Antibody variants against an Rrf2 family regulator

A helical tyrosine stands out on the target, a bacterial Rrf2 family transcriptional regulator, where it meets the first light-chain loop of the starting antibody Fv. Every structure and outcome here is computed, and none is measured.

Target: MKVSTKGRYGLRIMVELAVHHGSGPVQVTTIAQNQQLPGKYIHVLVGGLKAAGLVTAVRGPNGGIELAREPRSITPLDVVEALEGRISAADCTLDPALCGRAADCVTRDVWCELAAAMETALRRHTLADLAERIKAGGGAAYVI

Starting heavy and light chains: VH: EVQLQQSGTVLARPGASVKMSCEASGYNVTKYPMHWVKQRPGQGLEWIGAISIKSGRASYIQKFKGKAKLTAVTSTTSVYMELSSLTNEDSAVYYCTLRPGETGDTYWGQGTLVTVSA VL: EIVLTQSPVTLSVTPGDSVSLSCRASRDVEIFLHWFQQTSHESPRLLIKYTDDLASGIPSRFSGSGSGTDFTLSINSVETEDFGMYFCQQYDDESVTFGGGTKLEIK

In silico complex, binder last:
């Protein structure tokens, strides 16, 4: 089970915003350059992040995108769920009453355990933690 | 404008190693990873791996782990690729490529021809 | 581990014809599909990035379309300089893969 491209790039964008937190909005063109993404894809991701209350858009020539709340209050789980939906896959949410075979019900537990492990991992750190690690490592010399 | 200048043609024997270079010039070329691509005569393109010029960190597709080694020199903005334990299958043109985020365009070096023969 | 399958392998046309080249991905690659042209004895050059975004300096007779697993490069009114090889490329933060190519040749 993998986080899709939307989740991966969404997290990179959110970490970039966390690195610049307090220095004003980050322009979409800057995000596009740093993440090597087209503006149209960034607008889609920002739409999802904004709907989830994770970012705000600032209009005007000095505008851009910024975090809607403190980086220490946002986890990678928040970002992934905003863009991918809940990690509990359809297999994990399978209704036991609809199991045609005992194996289908038993294997559901495996997928639920995987989903829980993913949530735990994605909740372990905050965007503030990730931004600090990037700053300590000399900045984002490569595309994040 | 970004330009990538690669080293010249290499003739090698089976079992040997070769090292080739790619020198980048232009605005912000160290900000983005340098990629390497193989093209055998009359065939398609095959991605080998990439390296950050700034950090020296490299990644490779599984097929080329142990075959290719990428290194970088930040002061000259150069990347080197060493191919080891050469066989006839390694005879190809090798390209370096760079995609700066400022334009989103991809720039290619002119290619380095490697010929492996007894 | 994405496989890109290009078709046709070879396409023979007369200058002035309009053509379409196909690239199919073994799994959903979203918009992360790019097109390159390689004329004889030269390095490849970028034509289309992110499915349908025309690269700098590329004539408007080139266009891209598609999504997910099925992608098309279109050339409206082929010119003599357009003959050569065309490759699709999947490229995102996880992987890079090329298709096998389509040869566009003069009839």
């Amino acid at each position: 089970m993998k986080v899709s491209t939307k989740g991966r790039y969404g997290l990179r964008i959110m970490v970039e915003l966390a690195v610049h937190h307090g220095s004003g909005p980050v322009q979409v063109t800057t995000i596009a350059q740093n993440q090597q993404l087209p503006g149209k894809y960034i607008h889609v991701l920002v739409g999802g992040l904004k709907a989830a209350g994770l970012v705000t858009a600032v209009r005007g020539p000095n505008g851009g995108i910024e975090l809607a709340r403190e980086p220490r209050s946002i986890t990678p789980l928040d970002v992934v769920e905003a863009l991918e939906g809940r990690i509990s896959a359809a297999d994990c949410t399978l209704d036991p009453a609809l199991c045609g075979r005992a194996a289908d019900c038993v294997t559901r537990d495996v997928w639920c355990e995987l989903a829980a492990a993913m949530e735990t991992a994605l909740r372990r750190h905050t965007l503030a933690d990730l931004a600090e690690r990037i700053k300590a490592g000399g900045g984002a010399a490569y595309v994040i | 404008e970004v330009q990538l200048q690669q080293s010249g043609t290499v003739l090698a024997r089976p079992g040997a190693s070769v090292k080739m270079s790619c020198e980048a010039s232009g605005y912000n070329v160290t900000k983005y990873p340098m990629h390497w691509v193989k093209q055998r005569p009359g065939q398609g393109l095959e991605w080998i791996g990439a390296i950050s010029i700034k950090s020296g960190r490299a990644s490779y597709i599984q097929k080329f782990k142990g075959k290719a080694k990428l290194t970088a020199v930040t002061s000259t903005t150069s990347v080197y690729m060493e191919l080891s334990s050469l066989t006839n299958e390694d005879s190809a043109v090798y390209y370096c490529t760079l995609r700066p985020g400022e334009t989103g365009d991809t720039y290619w070096g002119q290619g380095t021809l490697v010929t492996v023969s007894a | 581990e994405i496989v890109l399958t290009q078709s046709p392998v070879t396409l023979s046309v007369t200058p002035g014809d309009s053509v379409s080249l196909s690239c199919r991905a073994s799994r959903d690659v979203e918009i992360f599909l790019h097109w390159f042209q390689q004329t004889s004895h030269e390095s490849p050059r970028l034509l289309i990035k992110y499915t349908d975004d025309l690269a700098s300096g590329i004539p408007s007779r080139f266009s891209g379309s598609g999504s997910g697993t099925d992608f098309t490069l279109s050339i409206n009114s082929v010119e003599t300089e357009d003959f050569g090889m065309y490759f699709c490329q999947q490229y995102d933060d996880e992987s890079v893969t090329f298709g096998g190519g389509t040869k566009l040749e003069i009839k």

Numbering is sequential along each chain, without an antibody scheme. The starting design is the initial running best.

Modelling of candidate 1, heavy p.Lys54Leu/p.Arg99Leu, places it far below the running best. Lys54 in CDR-H2 has no stable contact, while Arg99 in CDR-H3 hydrogen-bonds through its backbone to target Gln36. Leucine could keep that bond, so the contacts do not explain why no reliable pose emerges.

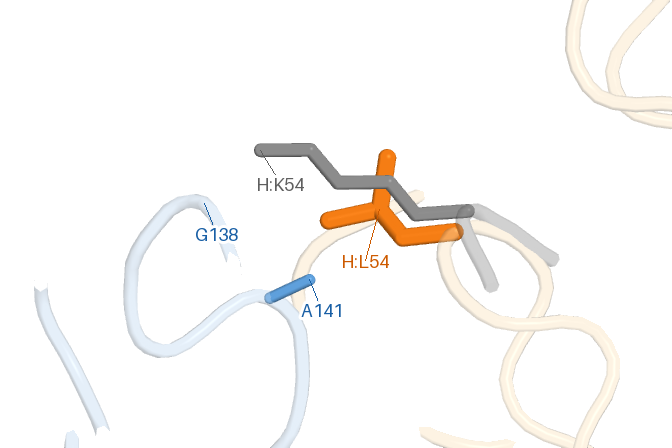
Heavy p.Lys54Leu overlaid on the earlier pose near target Gly138 and Ala141, with the old side chain gray, the new orange and the target blue. The close-ups each come from a single predicted structure, whose polar contacts are dashed; the text goes by what most predictions agree on, which may be fewer bonds.

The predicted interface for candidate 2, heavy p.Tyr32Glu/light p.Phe32Met, is far worse, and its pose is uncertain. Heavy Tyr32 in CDR-H1 rests against target Gln36, and light Phe32 in CDR-L1 against target Thr5, Tyr9, Leu37 and Tyr41. Losing either ring could loosen the fit.

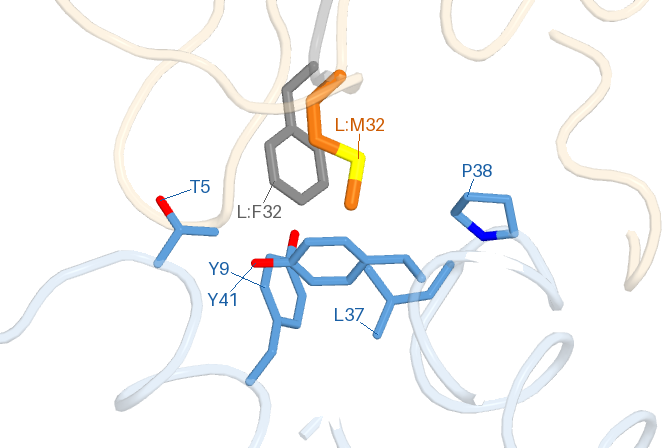
Light p.Phe32Met overlaid on the earlier pose beside target Tyr9, Leu37 and Tyr41.

Candidate 3 modifies CDR-L2 through light p.Tyr50Pro/p.Asp52Tyr, and predicted affinity falls steeply. Tyr50 hydrogen-bonds to the backbone of target Gln36 and lies against Pro38, while Asp52 forms a salt bridge with target Lys40. The replacements can reproduce neither polar link, and the model finds no dependable pose.

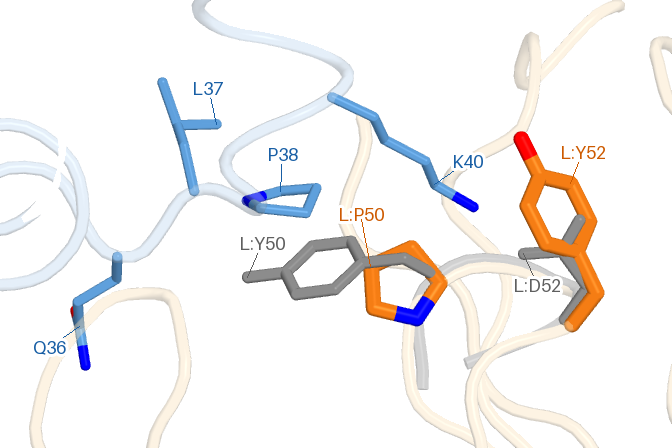
Light p.Tyr50Pro/p.Asp52Tyr overlaid on the earlier pose near target Gln36, Pro38 and Lys40.

Computed binding of candidate 4, given heavy p.Gly101Phe/light p.Phe32Val, drops sharply, with no settled pose. Gly101 in CDR-H3 only grazes target Ala32, Gln33 and Gln36. A ring may crowd that spot, and valine may be too short to cover the patch beneath light Phe32.

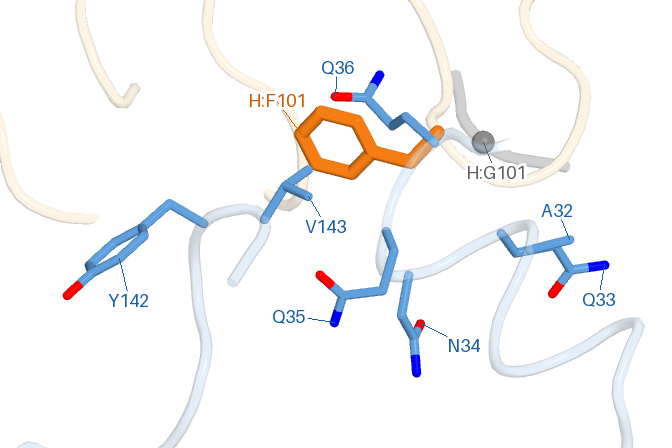
Heavy p.Gly101Phe overlaid on the earlier pose near target Ala32, Gln33 and Gln36.

If light p.Tyr50Thr/p.Tyr91Leu goes ahead as candidate 5, the running best is expected to bind far better. Tyr91 in CDR-L3 merely brushes target Gln36, so the likelier cost is threonine failing to match the reach of Tyr50 to target Gln36 and Pro38. The unresolved pose leaves this unconfirmed.

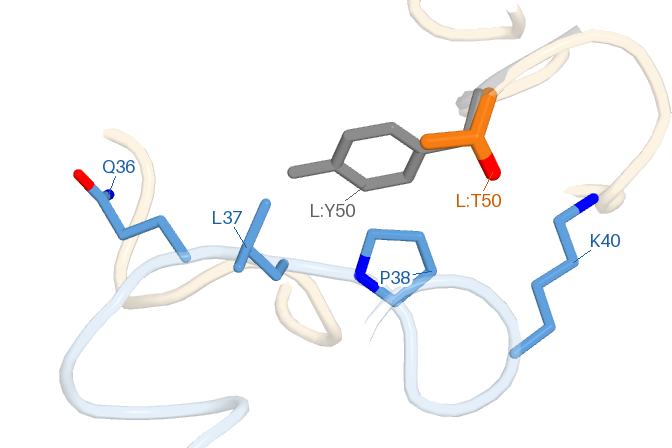
Light p.Tyr50Thr overlaid on the earlier pose beside target Gln36 and Pro38.

Modelling of candidate 6, heavy p.Glu102Asp/light p.Phe32His, places it below the running best, without a trustworthy pose. Aspartate shortens a CDR-H3 side chain that leans on target Gln33. Histidine sets a polar ring against the largely nonpolar patch of target Tyr9, Leu37 and Tyr41. Either could hurt.

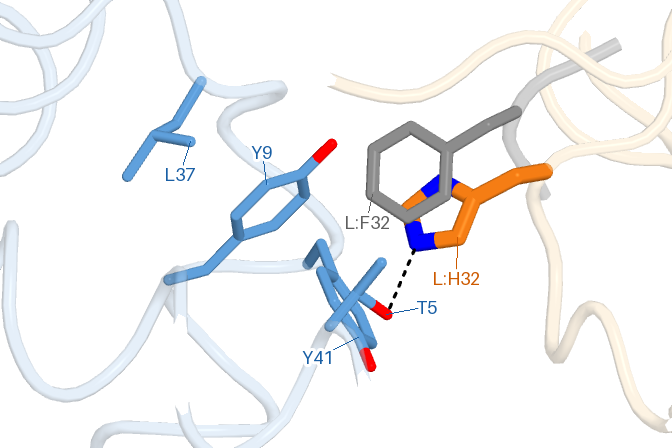
Light p.Phe32His with target Thr5, Tyr9, Leu37 and Tyr41.

The predicted interface for candidate 7, heavy p.Gly101Pro/light p.Glu94Asn, is better, and it becomes the running best. Proline presses against target Gln36, while Asn94 in CDR-L3 gives up the glutamate's salt bridges to target Lys2 and Arg8. The pose shifts: heavy Lys31 gains a hydrogen bond to the backbone of target Gln33, and heavy Arg99 loses its own to Gln36. The new seating may outweigh the lost charge pairs.

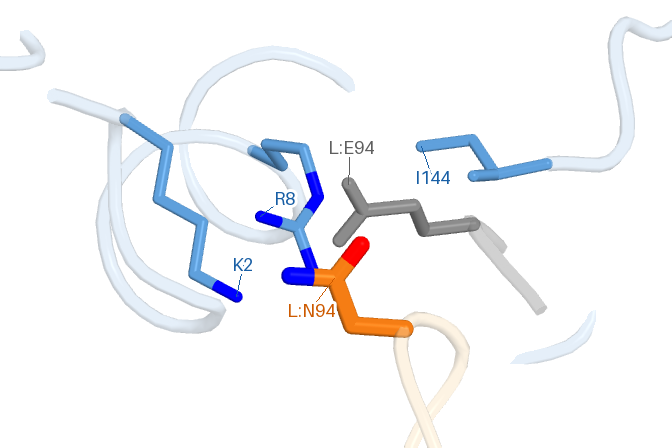
Light p.Glu94Asn with target Lys2, Arg8 and Ile144.

Candidate 8 modifies CDR-H3 through heavy p.Pro100Arg/p.Pro101Gly, and predicted affinity rises, so both swaps are carried forward. Position 100 has no lasting contact before or after, and the restored glycine only skims target Gln36, Leu37 and Pro38. Light Asp92 gains a salt bridge with target Arg8. Removing consecutive prolines may let the loop relax, an indirect effect.

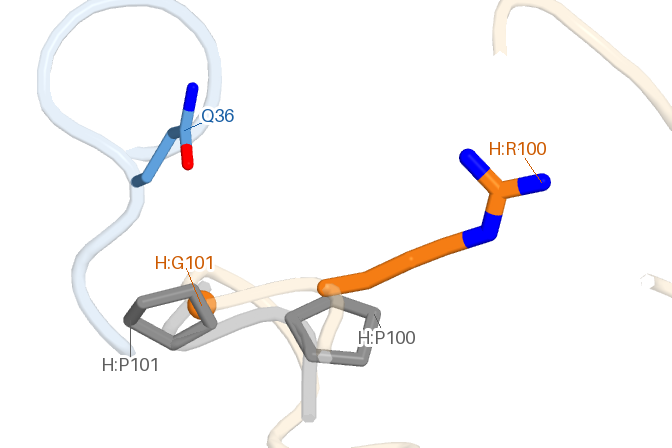
Heavy p.Pro100Arg/p.Pro101Gly with target Gln36.

Computed binding of candidate 9, given light p.Tyr91His/p.Asn94Gln, rises, making it the running best. Neither residue at 91 holds the target, and Gln94 trades the asparagine's contact with target Arg8 for glancing ones with Arg8 and Ile144. Light Asp93 loses its salt bridge to target Arg12, but heavy Pro33 now meets target Val143, and heavy His35 and Trp47 meet Ile144. Covering this hydrophobic tail plausibly explains the gain.

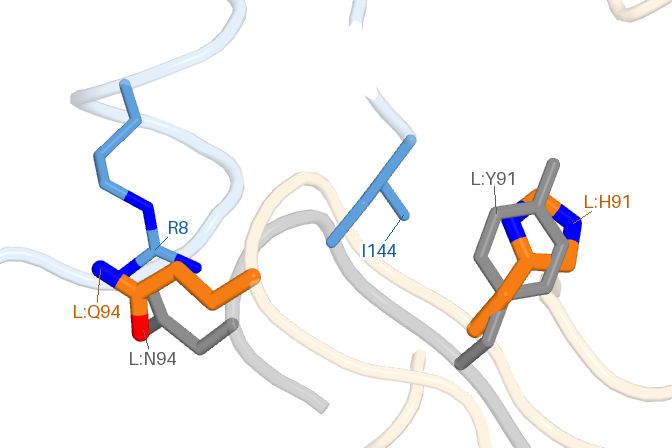
Light p.Tyr91His/p.Asn94Gln with target Arg8 and Ile144.

If light p.Phe32Leu/p.Asp52Ser goes ahead as candidate 10, the running best is expected to be roughly matched, and it stays. Leucine keeps target Tyr9 and Tyr41 but loses Leu37, and serine gives up the salt bridge to target Lys40. Light Asp93 regains target Arg12 and light Gln94 hydrogen-bonds to Arg8, perhaps compensating. Aromaticity at light 32 appears dispensable in this combination.

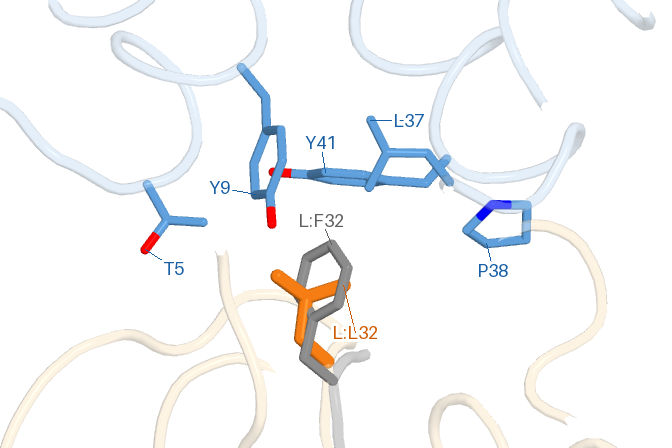
Light p.Phe32Leu with target Tyr9, Leu37 and Tyr41.

Modelling of candidate 11, heavy p.Gly101Tyr/p.Glu102Leu, places it below the running best. Tyrosine reaches target Gln36, Tyr142 and Ile144, hydrogen-bonding to the last one's backbone. Leucine keeps target Ala32, loses Gln33 and adds a backbone hydrogen bond to Gln36. However, light Glu30 loses its hydrogen bonds to target Thr5 and Tyr41, suggesting that bulk in CDR-H3 unsettles the light chain's hold.

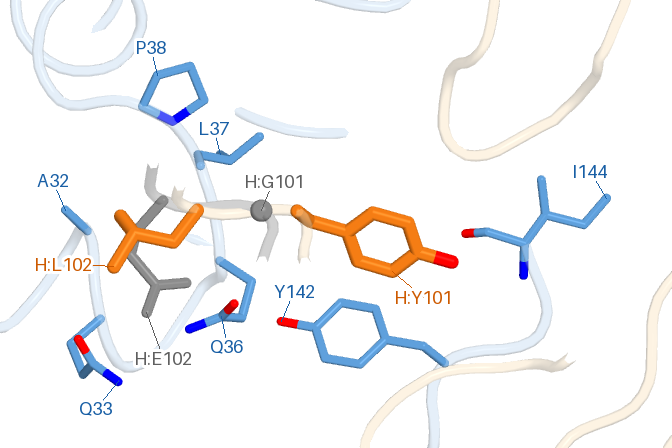
Heavy p.Gly101Tyr/p.Glu102Leu with target Ala32, Gln36, Tyr142 and Ile144.

The predicted interface for candidate 12, light p.Glu30Leu/p.Asp92Tyr, is far worse. Leucine still touches target Tyr41 but cannot make the glutamate's hydrogen bonds to it and Thr5. Tyrosine stays against target Thr5 but forfeits the salt bridge to Arg8. Heavy-chain contacts with target Val143 and Ile144 also recede. The two acids probably help position the whole Fv, though their effects cannot be separated.

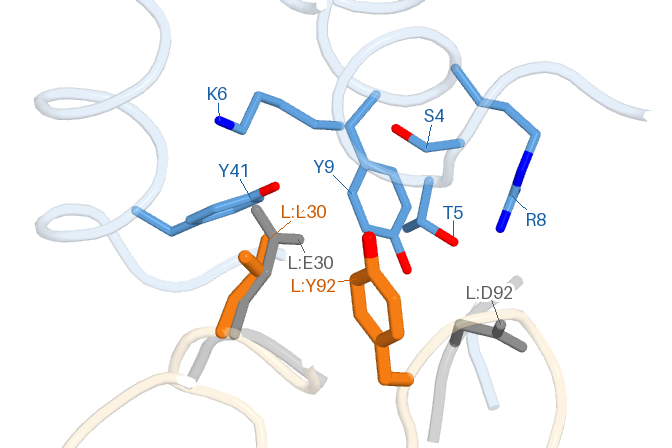
Light p.Glu30Leu/p.Asp92Tyr with target Thr5, Arg8 and Tyr41.

Candidate 13 modifies CDR-H2 through heavy p.Ser55Met/p.Arg57Ile, and predicted affinity holds about steady, so neither swap is kept. Methionine firms up the serine's faint contact with target Ala141, while isoleucine, like arginine, only grazes target Val143. Heavy Ala50 loses Val143, possibly cancelling any benefit.

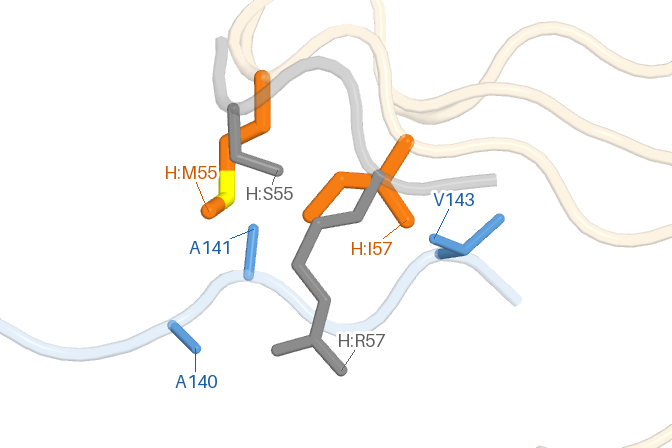
Heavy p.Ser55Met/p.Arg57Ile with target Ala140, Ala141 and Val143.

Computed binding of candidate 14, given heavy p.Ile51Gly/light p.Asp53Glu, stays about level, and the running best stands. Glycine drops a marginal CDR-H2 contact with target Val143, and heavy Ala50 loses that residue too. Glutamate in CDR-L2 preserves the salt bridge to target Lys40, so charge seems to matter more there than length.

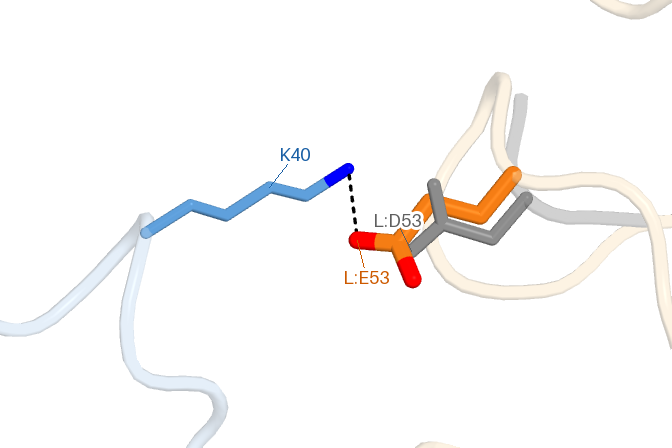
Light p.Asp53Glu with target Lys40.

If light p.Glu30Tyr/p.Phe32Tyr goes ahead as candidate 15, the running best is expected to bind far better. Tyr30 lies against target Tyr41 but loses the hydrogen bonds to it and Thr5. Tyr32 keeps target Tyr9 and Tyr41 and exchanges Leu37 for Pro38. The missing carboxylate, shared with candidate 12, is a likely cause, although the added hydroxyl at 32 may contribute.

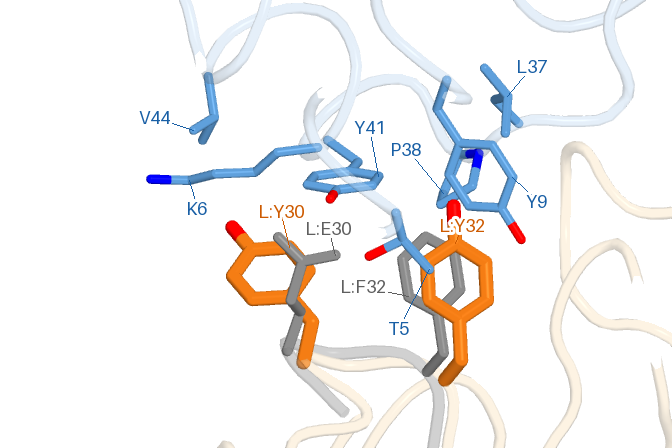
Light p.Glu30Tyr/p.Phe32Tyr with target Thr5, Tyr9, Pro38 and Tyr41.

Modelling of candidate 16, light p.Asp53Gly/p.Asp92Glu, places it below the running best. Glycine abandons a salt bridge to target Lys40, whereas glutamate keeps the one to target Arg8 and hydrogen-bonds to Thr5. Heavy Pro33, His35 and Trp47 lose contacts with target Val143 and Ile144. Either the lost charge or the longer acid may tilt the Fv away from the tail.

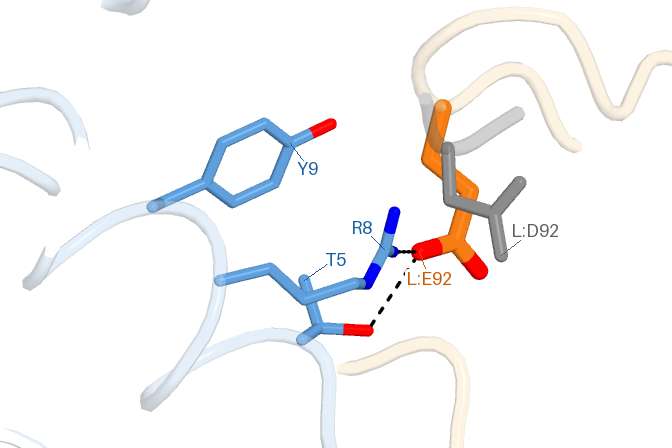
Light p.Asp92Glu with target Thr5, Arg8 and Tyr9.

The overall best is candidate 9, predicted to bind far better than the start and with a confidently modelled interface. Its net swaps are heavy p.Pro100Arg and light p.Tyr91His/p.Glu94Gln.

Final sequences: VH: EVQLQQSGTVLARPGASVKMSCEASGYNVTKYPMHWVKQRPGQGLEWIGAISIKSGRASYIQKFKGKAKLTAVTSTTSVYMELSSLTNEDSAVYYCTLRRGETGDTYWGQGTLVTVSA VL: EIVLTQSPVTLSVTPGDSVSLSCRASRDVEIFLHWFQQTSHESPRLLIKYTDDLASGIPSRFSGSGSGTDFTLSINSVETEDFGMYFCQQHDDQSVTFGGGTKLEIK

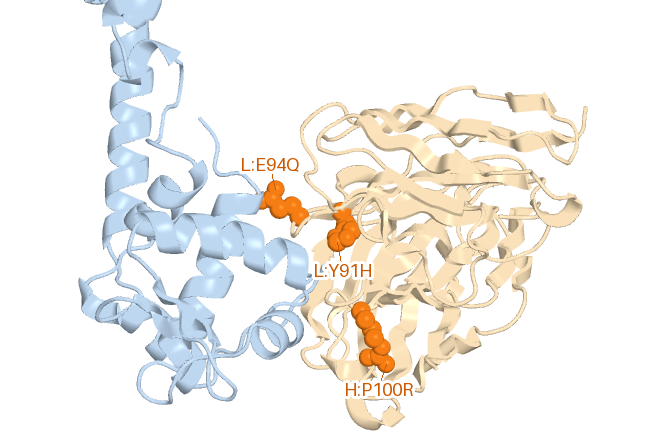
The final complex, with the target pale blue, the binder pale orange and side chains differing from the start as orange spheres.

The predictions favor a light chain that offers acids to the target's polar and basic residues: Glu30 for Thr5 and Tyr41, Asp92 and Asp93 for Arg8, and an acid at 53, supported by Asp52, for Lys40. They favor phenylalanine, or possibly leucine, at light 32 against target Tyr9 and Tyr41, tyrosine at light 50 against target Pro38, and a neutral amide at light 94.

On the heavy chain, they favor Pro33, His35 and Trp47 around target Val143 and Ile144, Tyr32 against target Gln36, Glu102 against target Ala32 and Gln33, and a small residue at 101. Because all swaps come in pairs, these individual preferences remain inferences. The predictions argue against rings at heavy 101, replacing light Glu30 or Asp92 with bulky uncharged residues, and changes that pull the heavy chain off the target's hydrophobic tail.